A binder for this DUF4116 domain-containing protein from Vibrio faces a mixed surface, where leucines and aromatic rings lie among positively charged side chains. It has to cover the greasy parts without stranding a charge away from water or a partner.

Target: MYRILPKCLLNQWHYEKLIKLNGVFLKWIPQEMKNYDLCFDALSSDGTLLKYVPNELIDKPMCYEALCRNNNARACVPDSLWDAHCERIIAKKLNGYHCSYI

Starting design, a helical minibinder of 92 residues: SEEEEEARRLFARMILNIMRLSLERADRLGRRSRRAARAAKRAFARFARELDEIIEAFEEEGEGIVVTYRRLIAAKRRLYARLRRIEREDNQ

In silico complex, binder last:
Amino acid sequence: MYRILPKCLLNQWHYEKLIKLNGVFLKWIPQEMKNYDLCFDALSSDGTLLKYVPNELIDKPMCYEALCRNNNARACVPDSLWDAHCERIIAKKLNGYHCSYI
Amino acid sequence: SEEEEEARRLFARMILNIMRLSLERADRLGRRSRRAARAAKRAFARFARELDEIIEAFEEEGEGIVVTYRRLIAAKRRLYARLRRIEREDNQ
Repeated sequence: MYRILPKCLLNQWHYEKLIKLNGVFLKWIPQEMKNYDLCFDALSSDGTLLKYVPNELIDKPMCYEALCRNNNARACVPDSLWDAHCERIIAKKLNGYHCSYI
Repeated sequence: SEEEEEARRLFARMILNIMRLSLERADRLGRRSRRAARAAKRAFARFARELDEIIEAFEEEGEGIVVTYRRLIAAKRRLYARLRRIEREDNQ
């Protein structure tokens, strides 16, 4: 036994720090280590990061958050979760409403 | 190909190792100084953009495995240098 290989085991603390630094790091986190809160926090950086969220975790609150953050997230929202509220979010942003009303 | 798939696993492990070591250093710096915390955040944002460019070139544009590996090493060195510079400035 010559040398123990370095353990490159990131824990929850590391993943939380990565996402606080920049949500884009979500794409580099192993799929099995992505939990709901971590994914939701990542969307604050960019709503289009929804495409890196495991499908089983995607729910309507995440879709609404993603759309609020970036209209381009509409391409990432599963059809089954698209509803009238998604439409209202997009309509407000496309019509130039100031976010200060909301 | 199997060679490309093995390379993807290697690159993922490299990136995660860089992040682990760099985050621990950045956290220590940020606990000492809000200015250092902000500078570390900017250094990581640059690293994230560099990673996207490197991996996109490999996956979408067909850049070779050896070149990609060398670019990841260079990105690691730039991140470490930025963190060392932040540490030196904070110690003054």

Every structure and every mutation's effect described here comes from computer prediction, and none from measurement. Each variant is built on and compared with the reference, the best design so far. Mutations are always in the binder, and target residues are marked as such.

The first reference is the starting design, which has no reliable placement on the target, so its residues have no contacts to report. True or false: L23W, in helix 1, makes it bind less tightly.

Prediction: true. The larger ring brings no dependable pose, and the mutation is dropped.

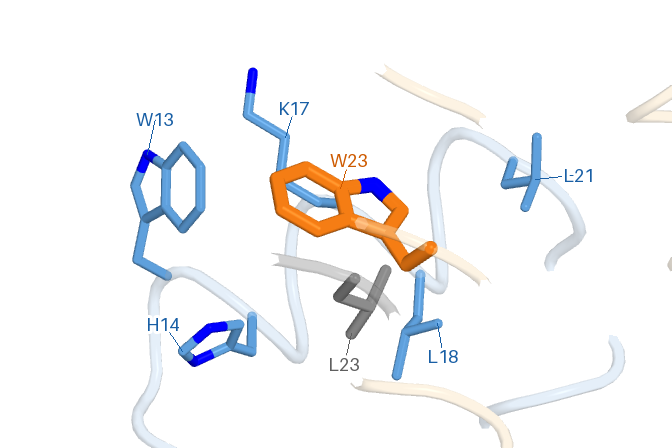
L23W near target H14, K17 and L18, with the old side chain gray, the new one orange and target residues blue. Dashes in these pictures mark polar contacts in a single prediction; the discussion ignores those that don't recur across predictions.

Could you tell me whether L16R/E24F, which adds a charge and a ring to helix 1, binds more tightly or more loosely?

Prediction: more loosely. The pose stays uncertain, and neither mutation can be singled out.

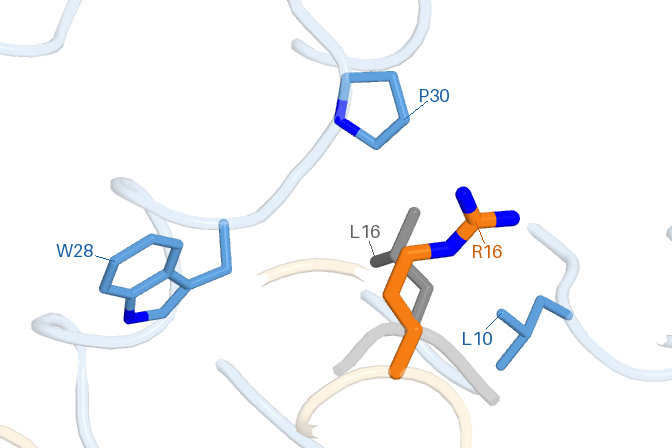
L16R with target L10, W28 and P30.

Would you expect L16R on its own to help the binder engage the target?

Prediction: no, it should hinder engagement. Charge may be a poor substitute for hydrocarbon here, though there are no trustworthy contacts to check.

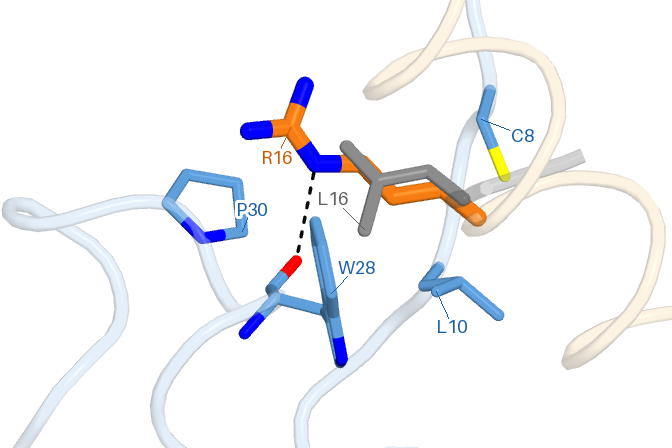
L16R with target C8, L10, W28 and P30.

Does I15H, a polar ring replacing a greasy helix 1 side chain, do anything to binding?

Prediction: yes, it weakens it. The binder remains unplaced, leaving the cause unclear.

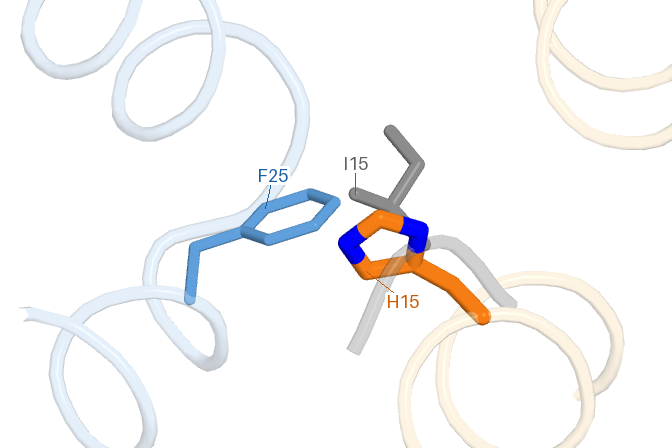
I15H near target F25, with the old binder laid onto the new pose.

Is L16M/L23M/E24S, which brings two flexible methionines and removes an acid, an upgrade?

Prediction: no, a downgrade. Again no convincing interface forms.

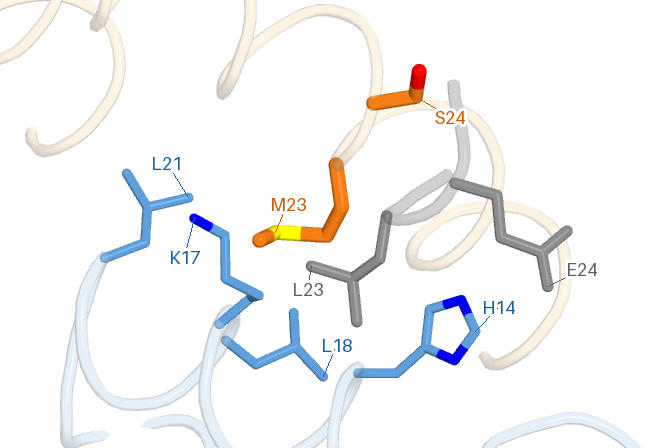
L23M and E24S with target H14, K17, L18 and L21.

True or false: L16V/M19E/L23V, which shortens two leucines and puts an acid between them, binds less tightly than the reference.

Prediction: true. No settled pose shows why, although valine is generally a poorer helix former than leucine.

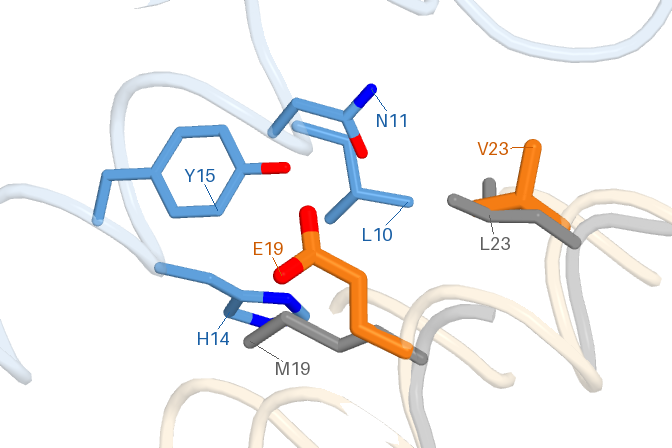
L23V and M19E near target L10, H14 and Y15, with the old binder laid onto the new pose.

R13M/M19L/K41R changes two residues in helix 1 and one in helix 2. Would you say it binds more tightly or more loosely?

Prediction: more tightly, and it becomes the reference. A credible pose appears, with L19 against target L18 and F25, R41 against target L21, and M13 grazing target P6. Leucine suits such a greasy patch, and arginine's long stem can also cover hydrocarbon, but the three mutations share the credit.

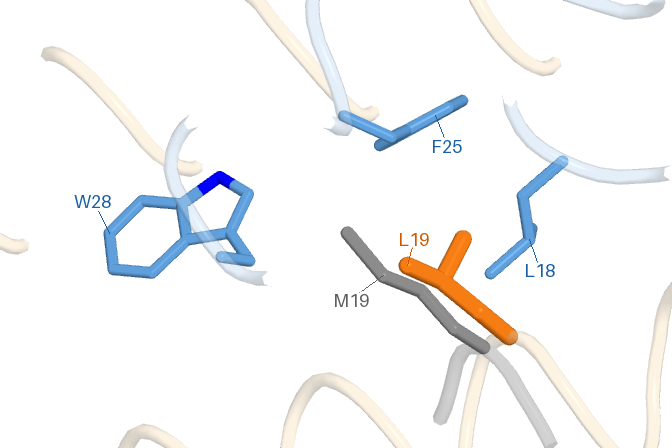
M19L with target L18, F25 and W28.

R20, in helix 1, now rests on target L10 and H14. Would you expect R20Y to help engagement?

Prediction: no, it should hinder it greatly. The pose becomes unreliable. Perhaps this spot needs arginine's flexible reach or its charge, and tyrosine has neither.

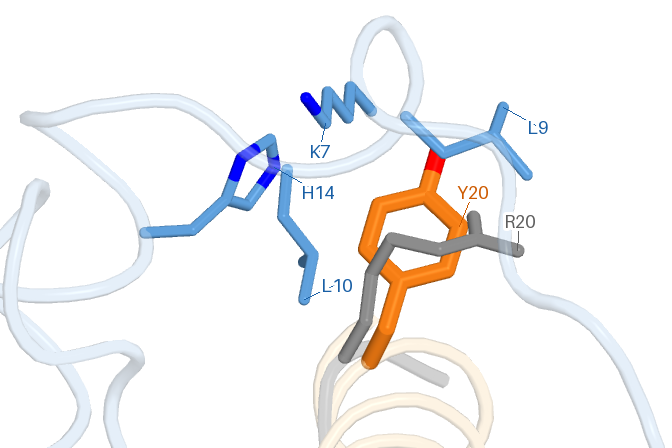
R20Y with target K7, L9, L10 and H14.

Y69, in helix 3, has no lasting contact with the target. Does Y69L do anything to binding?

Prediction: yes, it weakens it severely, and the placement is lost. Interface contacts cannot explain this; the tyrosine may support the binder's own fold.

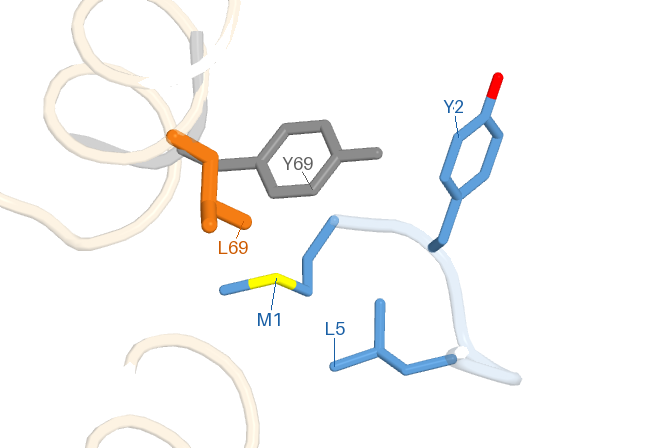
Y69L near target M1, Y2 and L5, with the variant laid onto the earlier pose.

L16 lies against target L10 and W28. Is L16Y an upgrade?

Prediction: no, a steep downgrade, with no dependable pose. The gap beside these target residues may be too narrow for a rigid ring.

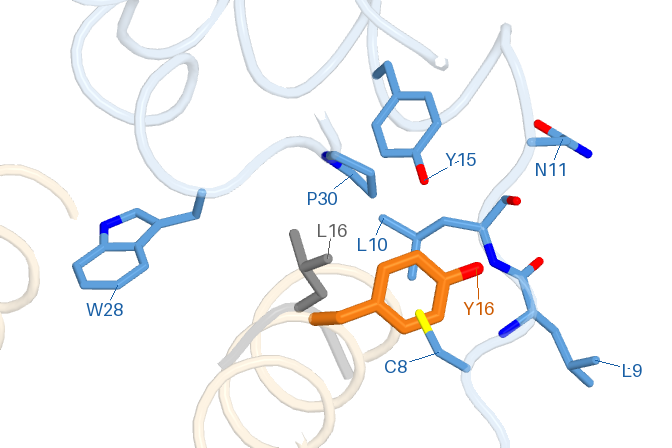
L16Y near target L10, W28 and P30, with the variant laid onto the earlier pose.

R20 meets target L10 and H14, while A45, in helix 2, brushes target N22. True or false: R20E/A45L binds less tightly than the reference.

Prediction: true, by a wide margin, and the pose again becomes uncertain. The charge reversal agrees with a need for arginine at 20, but leucine crowding the target's asparagine could equally be responsible.

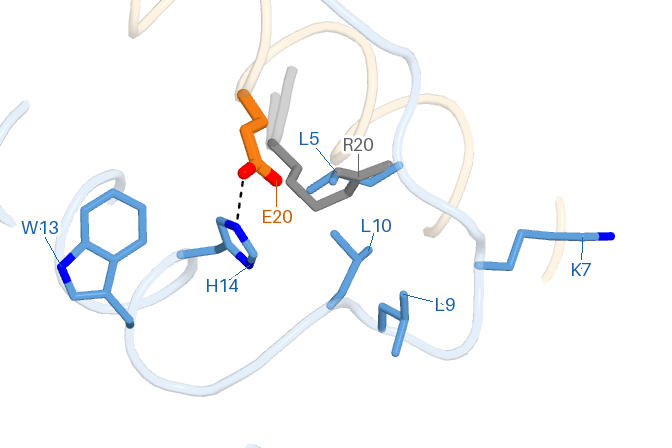
R20E with target K7, L9, L10 and H14.

A12, in helix 1, makes no consistent target contact. Could you tell me whether A12K binds more tightly or more loosely?

Prediction: more tightly, so K12 is carried forward. It only skims target W28, I29 and P30, but M13 gains contact with target K7, L16 with target P30, and R20 with target L9. The benefit may come from helix 1 seating better as a whole.

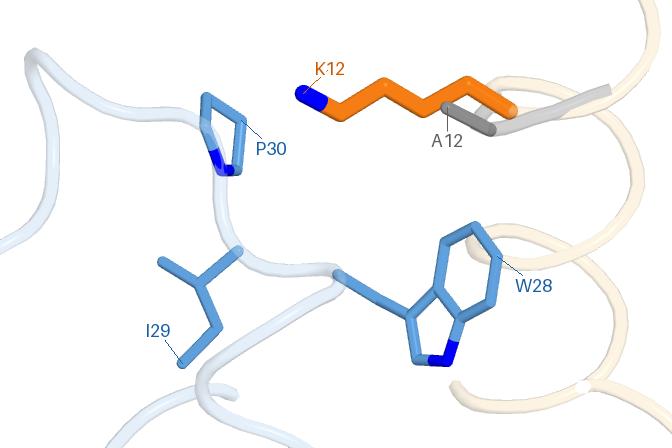
A12K with target W28, I29 and P30.

L16 now touches target C8, L10, W28 and P30. Would you expect L16A to help engagement?

Prediction: no, engagement seems about the same, and the reference stands. The pose shifts, bringing A16 and M13 onto target P6 and L9, and I15 onto target L5. Meanwhile M13 leaves target K7, R20 leaves target L9, and E24 loses a hydrogen bond to target H14. Gains and losses apparently cancel.

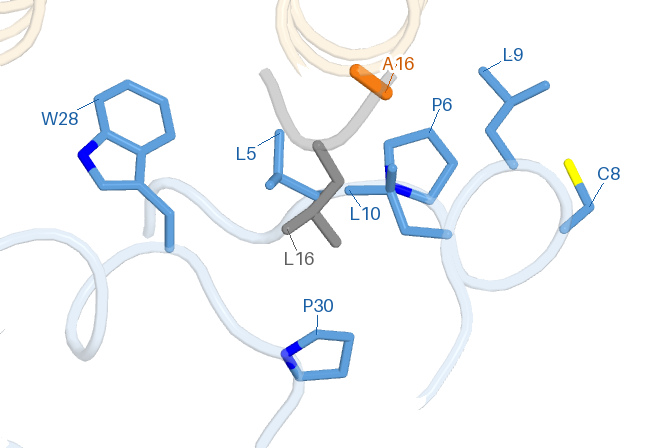
L16A with target P6, L9, L10 and W28.

A45 sits just within reach of target N22. Does A45S do anything to binding?

Prediction: yes, it strengthens it, giving a new reference. Serine hydrogen-bonds to target N22, offering that amide a polar partner with little added bulk. This seems to outweigh the loss of M13's contact with target K7 and of R41's hydrogen bond to the backbone of target L21.

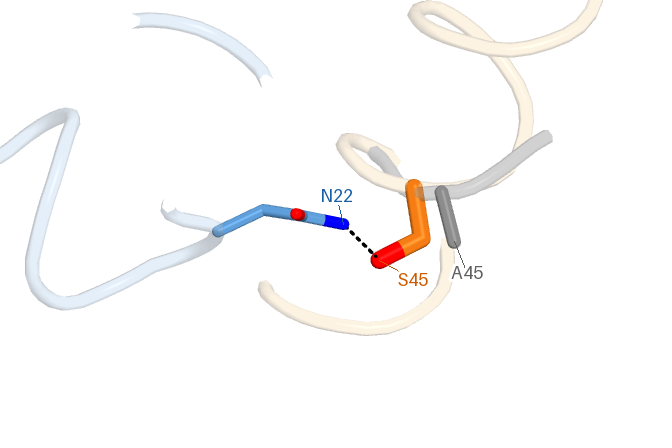
A45S with target N22.

In this reference, L16 contacts target C8, L10 and P30, while A40, in helix 2, has no regular partner on the target. Is L16A/A40V an upgrade?

Prediction: yes, an upgrade, and both mutations are kept. The pose shifts, with A16 nestling against target P6, L9 and L10, and V40 just reaching target L21. M13 picks up target L9, I15 target L5, and D27 target K17, while L19 lets go of target F25, R20 of target L10, and L23 of target K17. Since L16A alone was neutral before S45 arrived, the gain could come from V40 or from the combination.

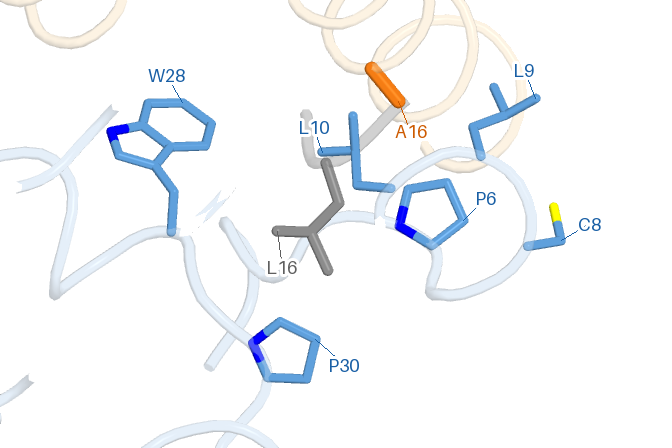
L16A with target P6, L9, L10 and W28.

L23 leans on target H14 and L18; in helix 2, L51 covers target W28 and E56 grazes target R3. True or false: L23F/L51Y/E56P binds less tightly than the reference.

Prediction: true, much less tightly. F23 spreads over target W13, H14, K17, L18 and L21, and Y51 over target F25 and W28, while P56 has no stable contact. L19 and R20 gain contacts too, but I15 loses target L5 and W28, and D27 loses target W13. The rings may pry the helices out of position, or proline, lacking a backbone NH, may disrupt helix 2.

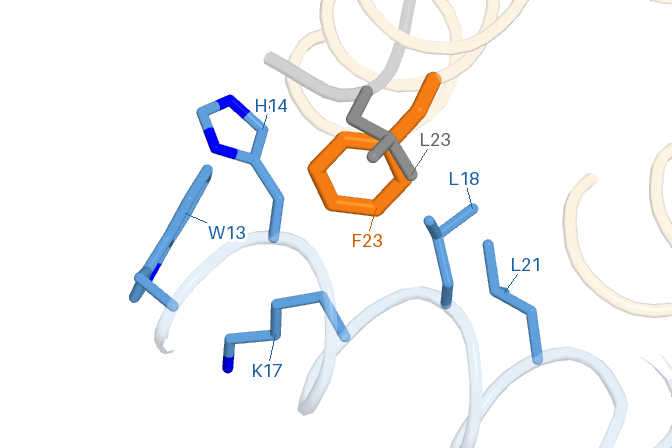
L23F with target W13, H14, K17, L18 and L21.

K12 now lightly touches target Y2, I4, L5 and P6, and F44, in helix 2, sits on target L18, L21 and F25. Would you say K12I/F44N binds more tightly or more loosely?

Prediction: far more loosely, with no reliable pose left. A small polar asparagine plausibly cannot replace phenylalanine on three hydrophobic partners, though losing the lysine may also matter.

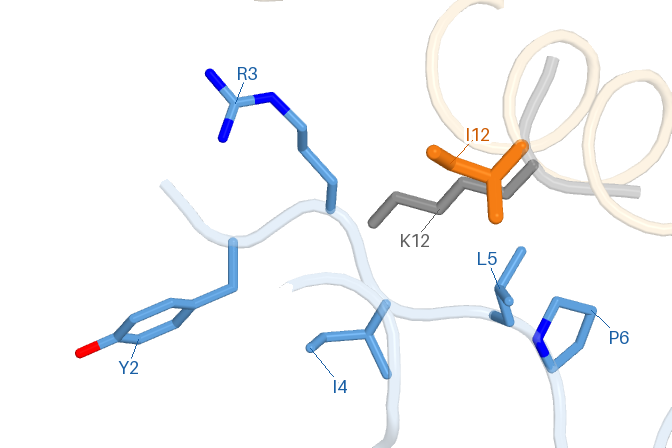
K12I with target Y2, R3, I4, L5 and P6.

The best design overall carries A12K/R13M/L16A/M19L/A40V/K41R/A45S. It has a confidently modelled interface and is predicted to bind far better than the start.

Final design: SEEEEEARRLFKMMIANILRLSLERADRLGRRSRRAARAVRRAFSRFARELDEIIEAFEEEGEGIVVTYRRLIAAKRRLYARLRRIEREDNQ

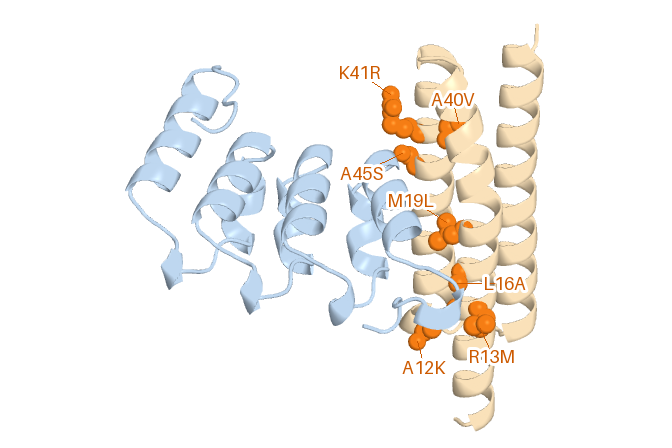
The final complex, with the target pale blue, the binder pale orange and side chains that differ from the start as orange spheres.

For this target, the predictions favor a hydrophobic face built from two helices. In helix 1, M13 and a small A16 fit around target P6 and L9, I15 covers target L5 and W28, and L19 and L23 meet target L18. In helix 2, aromatic F44 spans target L18, L21 and F25, with R41 on target L21, A48 on target F25 and L51 on target W28.

Around that face, they favor lysine at 12, arginine at 20 and a small hydrogen-bonding side chain at 45 for target N22. Acids answer the target's positive charges, D27 pairing with target K17 and D52 with target R3 and K27, though neither was varied. R31 leaves a like charge near target K17, a possible liability that is also untested.

The predictions argue against tyrosine at 16 or 20, arginine at 16, histidine at 15, tryptophan at 23, and leucine in place of Y69. With less certainty, since these came with other mutations, they also discourage a polar residue at 44 and a proline within helix 2.